Mutating a minibinder against a histidine phosphatase family protein

The target was a histidine phosphatase family protein from Eubacteriales.

Target sequence: MDRKITFYVTRHGETMYNILNKVQGWSDTPLTPRGIKIARLLGKGLKNIYFVAAYSSDSGRAVETAEIILNESGNKQIKLYRDKRLREWGFGSLEGESNKNFLNIILQEMPDVSIAQLNYNLPQISEVVVRSDTIAWAEDFYTIETRLKSVFKNMADTISPSGGGDVLIVTHAFTIKTLIFIFAKHRLNEVTNIENASITKIVYENGNFQISDINNTQYIG

Starting minibinder sequence: DEFDRLFKALVAAGASDEEIERALKPVFKKEMRQFLNIDDDDDDDEEADRIFDPVIKRRLRSA

Co-folded model of the target and the binder:
């Protein structure tokens, strides 16, 4: 029997690179005091949800956010699994670059795409990142898409036969946009931004993944 | 998308290049802040101006 899973997917709390407006993929900076506070608010907003499992990327900012949420939501007994497949996009030599210059590079290379349409063009953004990378560490879109499909399939295969339920996922902004691309591409026009500590819900049922909610900030306040 | 809609409307209305640039710059900066998750509404952002200029110039050449 294929039991329903609801993935509560959140973006980690605010970090120092978020304040500095710097590209943060595989690089990692600490949560700010505000980032810790917002993670606590999200945990309190989730206190009526019993998580059967919890996963994060292995980045410290995601791990710390997940630990705060589990503690504040009354789920501190749930083991947190760290999985590299939940990482942010790897931006290679663009790591630490100003976000505005990152956007400038994208807009120069994609001259027919407006800012409002960029989220609909994630594969093309990834191609620009890979071309711009001088150290050959950036991930291409196929690699990102494949690892995300793999981790979600593996979680579903583990949890659905064991009764399903609610699952916490702590991950990153471009990863969440990519999950929307994979599972509900037509809804990318709804995405302006993925905010820190927002909830995007992915529902697994009858062998299929669907998006039921995007960038919901109601849980924090 | 607000940028593209306003650009098309202003071209259709016969607005000058300067009028189009003036109208679209704040829209561009708003979309940039939304995309980059920047909460600060800084009208004096010279870096954003430098990013905007080639974008709008290219659109005007194509119009």
């Amino acid at each position: 029997m294929d039991r329903k899973i609801t993935f509560y997917v959140t973006r980690h709390g605010e970090t120092m690179y978020n304040i500095l407006n710097k590209v943060q993929g595989w690089s990692d900076t600490p949560l700010t005091p505000r980032g810790i506070k917002i993670a606590r608010l999200l945990g309190k907003g989730l206190k009526n949800i019993y998580f059967v499992a919890a996963y994060s990327s292995d980045s410290g900012r995601a791990v710390e956010t997940a630990e705060i949420i589990l503690n504040e939501s009354g789920n501190k007994q749930i083991k947190l699994y760290r999985d590299k497949r939940l990482r942010e996009w790897g931006f290679g030599s663009l790591e630490g670059e100003s976000n505005k210059n990152f956007l400038n590079i994208i807009l120069q290379e994609m001259p027919d795409v407006s800012i409002a349409q960029l989220n609909y063009n994630l594969p093309q953004i990834s191609e620009v990142v890979v071309r711009s990378d001088t150290i050959a560490w950036a991930e291409d879109f196929y690699t990102i898409e494949t690892r995300l499909k793999s981790v979600f399939k593996n979680m579903a295969d583990t949890i659905s036969p064991s009764g399903g339920g609610d699952v916490l996922i702590v991950t990153h902004a471009f990863t969440i946009k990519t999950l929307i691309f994979i599972f509900a591409k037509h809804r990318l026009n709804e995405v302006t931004n993925i905010e820190n500590a927002s909830i995007t819900k992915i529902v697994y049922e009858n062998g299929n993944f669907q998006i039921s909610d995007i960038n919901n900030t109601q849980y924090i306040g | 998308d607000e940028f593209d809609r306003l650009f098309k409307a202003l071209v259709a209305a016969g607005a000058s290049d300067e009028e189009i640039e003036r109208a679209l710059k704040p829209v561009f900066k708003k979309e940039m802040r939304q995309f980059l998750n920047i909460d600060d509404d800084d009208d004096d952002d010279e870096e954003a101006d430098r990013i905007f200029d080639p974008v709008i110039k290219r659109r005007l050449r194509s119009a």

All structures and outcomes here were predicted by computer, and none was confirmed by experiment.

Round 1. Asp4Ile/Phe28Trp/Leu36Ser gave a large predicted loss. On the binder's second helix, Phe28 had rested against target Leu107 and Ile115, and Leu36 against target Asn99, Lys100 and Leu103. Asp4, on the first helix, had only grazed target Ser114. The variant could not be placed reliably, so crowding by tryptophan and lost packing with serine were only possible causes. The starting design remained the parent sequence.

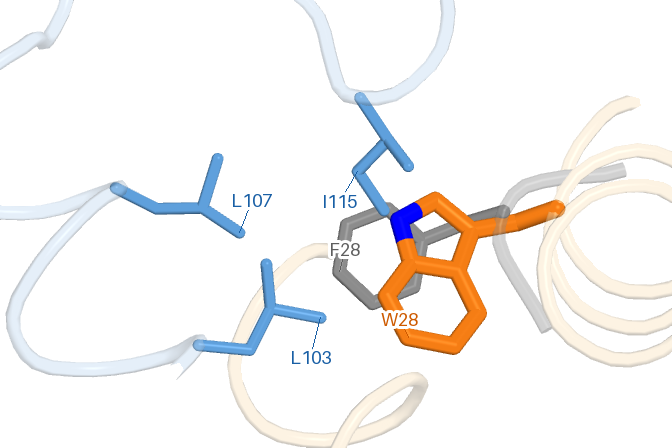
Phe28Trp overlaid on the parent's pose near target Leu103, Leu107 and Ile115, with the old side chain gray, the new one orange and target residues blue. Here and below, any dashes link polar atoms that lie close in one sampled model; only those that persist from model to model count as bonds in the text.

Round 2. Glu31Val, on the second helix, caused a large predicted loss and was dropped. Valine still touched target Ile115 and also reached Ala116, but binder Phe35 lost contact with Ile115, and binder Asp1 lost its hydrogen bond to target Ser114. A branched, uncharged side chain may have altered how the helix sat.

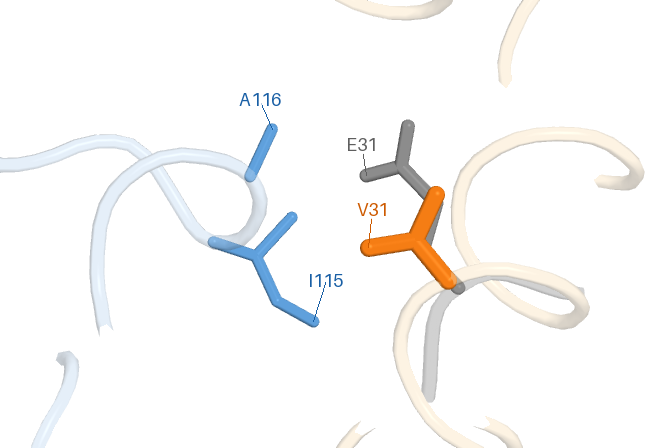
Glu31Val beside target Ile115 and Ala116.

Round 3. Phe35His/Leu36Tyr/Ile51His was rejected after a large predicted loss. Binder Phe35 had nestled among target Leu103, Ile115 and Leu118, while Ile51, on the third helix, had met target Lys100 and Asn104. Polar histidines probably replaced that packing poorly, and tyrosine may have been too bulky at 36, but no dependable binding arrangement emerged to check this.

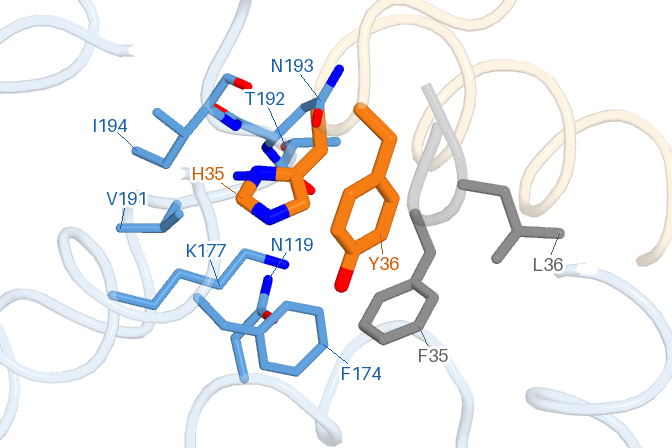
Phe35His/Leu36Tyr overlaid on the parent's pose, with target residues including Asn119, Phe174 and Asn193.

Round 4. Arg59Lys left the prediction essentially unchanged, so the parent sequence stayed. This third-helix arginine had skimmed the target loop from Pro111 to Ser114. Lysine kept the positive charge without making a lasting contact, suggesting that those light touches mattered little.

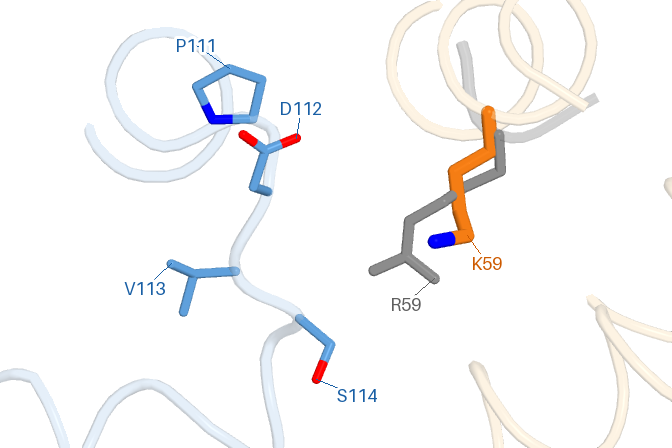
Arg59Lys near target Pro111, Asp112, Val113 and Ser114.

Round 5. Leu36Val produced a large predicted loss and was discarded. The shorter side chain kept target Asn99 but no longer reached Lys100 or Leu103, and binder Val55 came away from target Leu107. New hydrogen bonds from binder Gln34 and Asn37 to target Asn193 and Asn99, respectively, did not compensate. The site seemed to need leucine's reach and shape as well as its hydrophobicity.

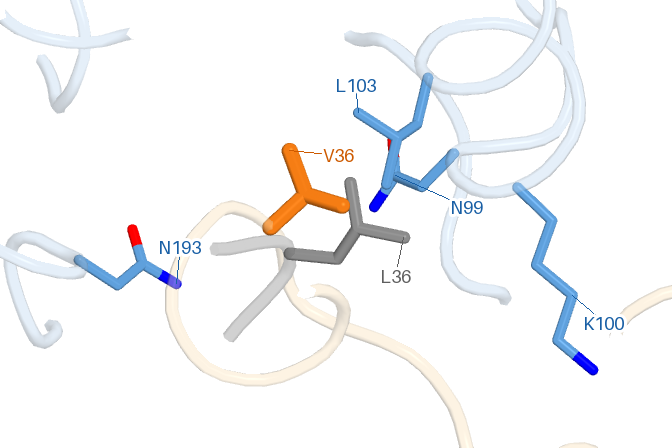
Leu36Val with target Asn99, Lys100, Leu103 and Asn193.

Round 6. Phe28Arg/Asn37Leu led to a large predicted loss and was not kept. It put a charge where binder Phe28 had met the target's nonpolar Leu107 and Ile115, and removed the loop amide that had hydrogen-bonded to target Asn193. Burying a charge is usually costly, but the variant's placement was too uncertain to explain the result.

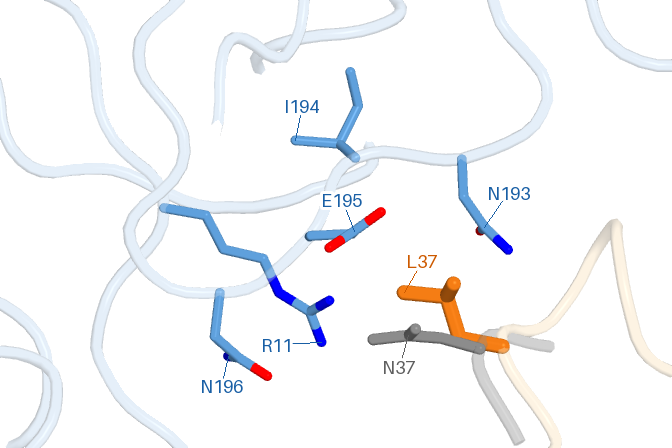
Asn37Leu with target Arg11 and Asn193 through Asn196.

Round 7. Asp45Gly resulted in a predicted loss, and the aspartate stayed. From the loop between the binder's second and third helices, it had formed a salt bridge with target Lys100. Glycine offered no replacement, and binder Met32 also lost touch with that lysine. The charge pair probably helped, although extra loop flexibility could also have hurt.

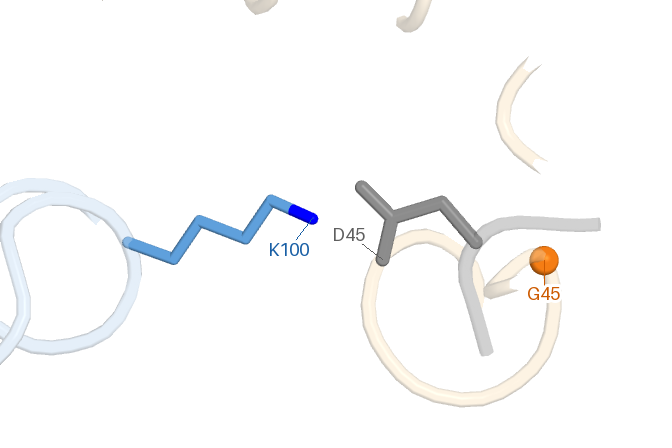
Asp45Gly next to target Lys100.

Round 8. Asp4Asn/Ile38Asp made no appreciable predicted difference and was not adopted. Binder Asn4 merely brushed target Ser114 and Gln117. In the binder's loop, position 38 traded packing against target Asn21 for a faint contact with target Lys100, so the isoleucine appeared dispensable.

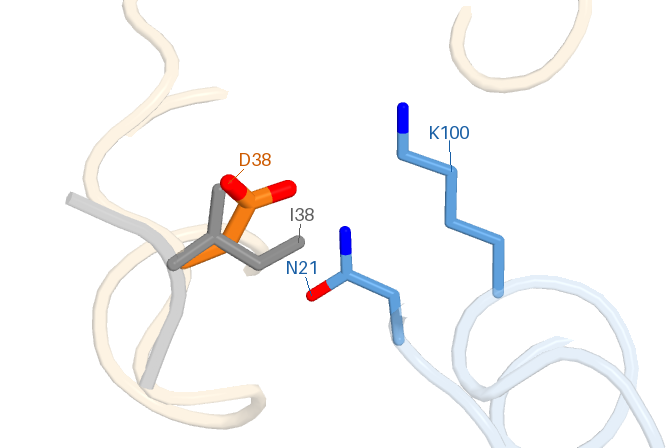
Ile38Asp with target Asn21 and Lys100.

Round 9. With Asp1Phe the prediction held level, and the parent sequence was retained. The binder's first residue gave up its hydrogen bond to target Ser114, kept Ala116, and added packing against Gln117 and Tyr120. Binder Asp4 took over the bond to Ser114. The extra surface may have counted for little on a mobile chain end.

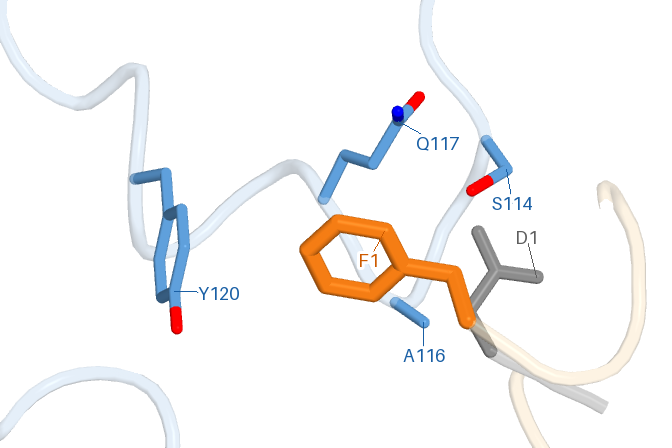
Asp1Phe near target Ser114, Ala116, Gln117 and Tyr120.

Round 10. Glu31Asp brought a predicted gain and entered the parent sequence. Both acids lay against target Ile115, so the contacts did not explain the difference. Taken with the valine in round 2, the result suggested that this position preferred a short acidic side chain despite its nonpolar neighbor.

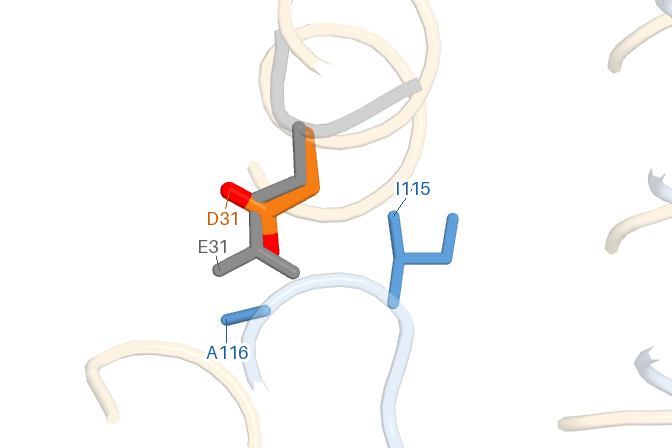
Glu31Asp beside target Ile115 and Ala116.

Round 11. Ile38Ser/Arg59Ser came out as a large predicted loss and was set aside. Binder Ser38 hydrogen-bonded to target Asn21 in place of the old packing, while Ser59 made no stable contact. Binder Phe35 exchanged target Ile115 for Ile125 and Phe174, Asn37 lost its bond to target Asn193, and Val55 left target Leu107. The binder seemed to have shifted, and either mutation could have been responsible.

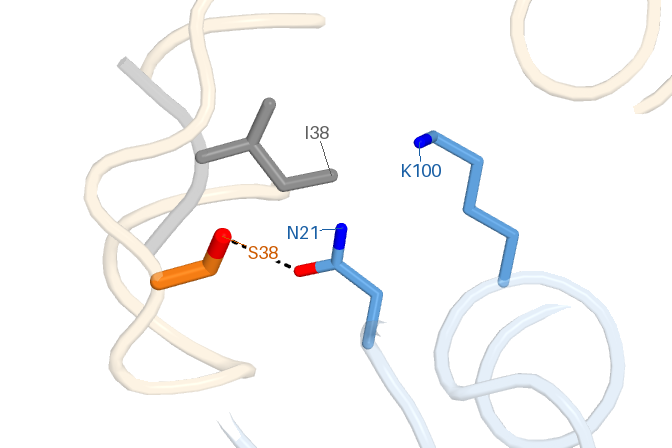
Ile38Ser with target Asn21 and Lys100.

Round 12. Asn37Leu/Glu47Ser/Ile51Asn showed a large predicted loss, leaving the parent sequence as it was. Binder Leu37 touched target Asn193 without the former hydrogen bond. On the third helix, Ser47 replaced packing against target Lys100 with a hydrogen bond, while Asn51 scarcely reached Lys100 or Asn104. Binder Asp45's salt bridge also disappeared. A looser fit around Lys100 was a plausible cause, though no mutation was isolated.

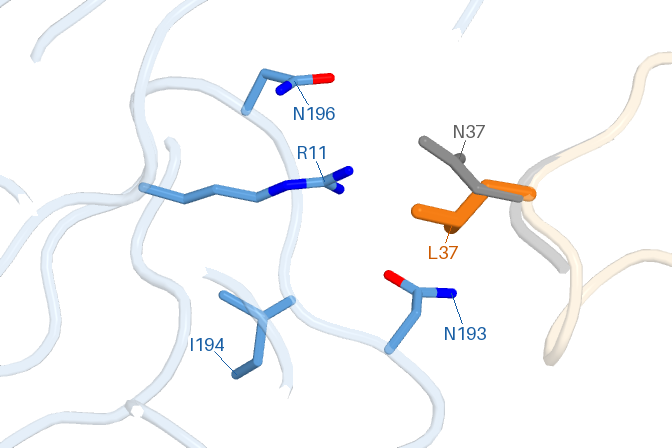
Asn37Leu with target Arg11, Asn193, Ile194 and Asn196.

Round 13. Gln34Asp/Phe35Trp/Asn37Gly yielded a predicted gain, and all three were carried forward. Binder Trp35 kept target Leu103, Ile115 and Leu118, extended to Phe102 and Phe174, and hydrogen-bonded to Asn119. Binder Asp34 settled against target Thr192, which glutamine had only brushed in the parent, while Gly37 gave up the bond to target Asn193. Tryptophan's larger ring and NH group looked well suited to a hydrophobic pocket with a polar edge, but the gain belonged to the combination.

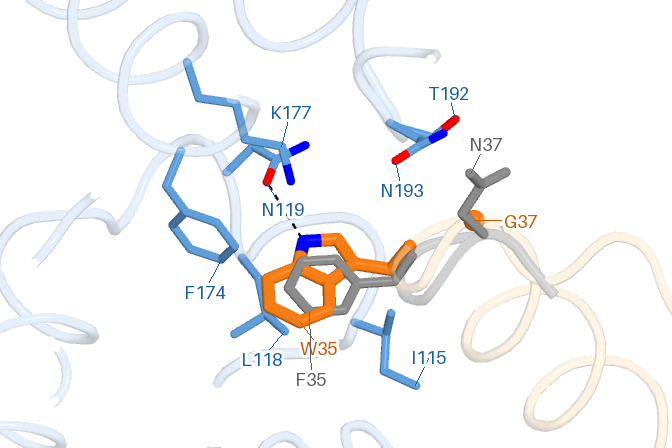
Phe35Trp/Asn37Gly with target residues including Ile115, Leu118, Asn119, Phe174 and Asn193.

Round 14. Ile38Asp/Asp41Ile delivered a predicted gain, and both joined the parent sequence. Binder position 38 only grazed target Asn21 and Lys100, before and after. Further along the loop, Asp41 had made no steady contact, whereas Ile41 leaned on Lys100, presumably along its hydrocarbon stem. Ile38Asp had been part of a neutral pair in round 8, which hinted at a role for Ile41 without proving it.

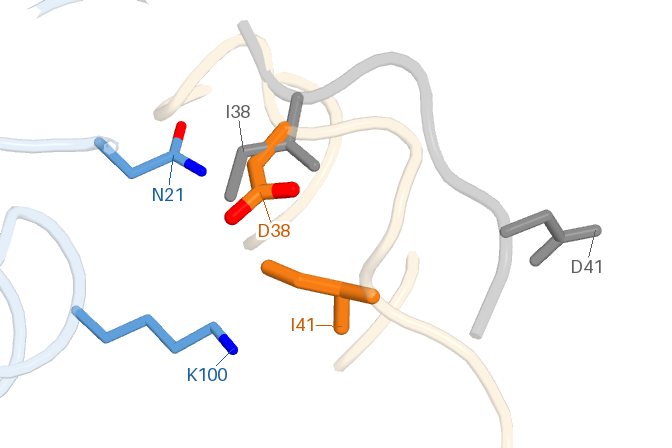
Ile38Asp/Asp41Ile near target Asn21 and Lys100.

Round 15. Asp45Met/Ile51Tyr/Arg59Leu incurred a large predicted loss and was rejected. The salt bridge to target Lys100 vanished, and neither binder Met45 nor Leu59 held a target contact. Binder Tyr51 still met target Lys100 and Asn104, but Trp35 lost target Phe102 and Val55 lost target Leu107. The missing charge pair probably contributed, as in round 7, and tyrosine's bulk may have displaced the third helix.

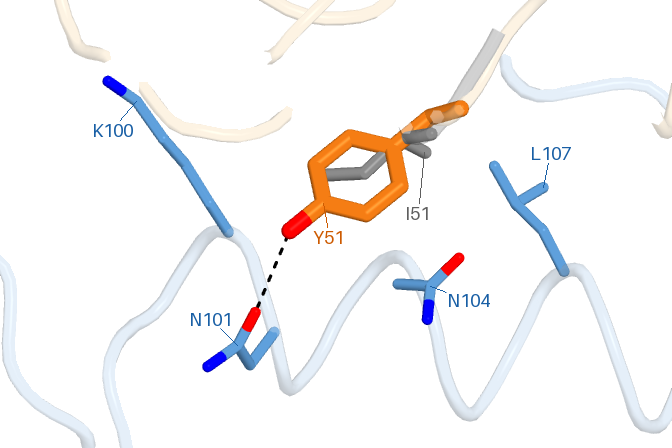
Ile51Tyr with target Lys100, Asn101, Asn104 and Leu107.

The best design came from round 14. It carried Glu31Asp/Gln34Asp/Phe35Trp/Asn37Gly/Ile38Asp/Asp41Ile and showed a large predicted gain over the start, with a confidently modelled interface.

Final sequence: DEFDRLFKALVAAGASDEEIERALKPVFKKDMRDWLGDDDIDDDDEEADRIFDPVIKRRLRSA

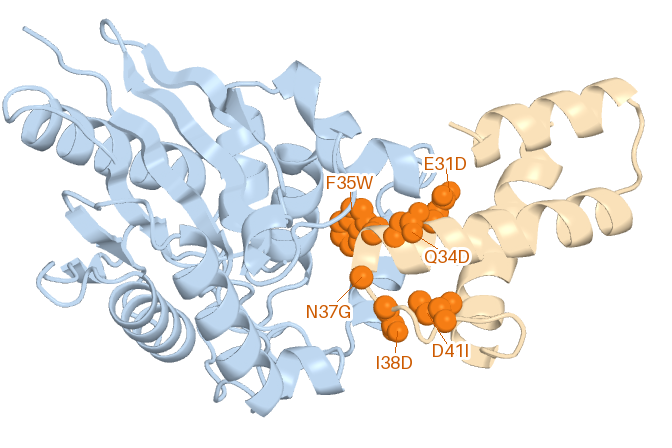
The final complex, with the target pale blue, the binder pale orange and side chains that differ from the start as orange spheres.

Against this target, the predictions favored a binder that covered the hydrophobic surface formed by target Phe102, Leu103, Leu107, Ile115, Leu118 and Phe174. Binder Trp35 supplied a large aromatic ring and a hydrogen bond to target Asn119, supported by nonpolar Phe28, Met32, Leu36 and Val55. Around target Lys100, the favored arrangement paired an acid at binder position 45 with packing from Leu36, Ile41, Glu47 and Ile51. A short acid did best at 31, while Asp34, Gly37 and Asp38 were favored only within combinations.

The clearest things to avoid, according to the predictions, were valine at binder positions 31 or 36 and removal of the acid at 45. Replacing Phe28 or Ile51, or removing the positive charge at 59, also accompanied large predicted losses, though always alongside other mutations. New contacts at the edges did not make up for disturbed packing against target Leu103, Leu107 or Ile115.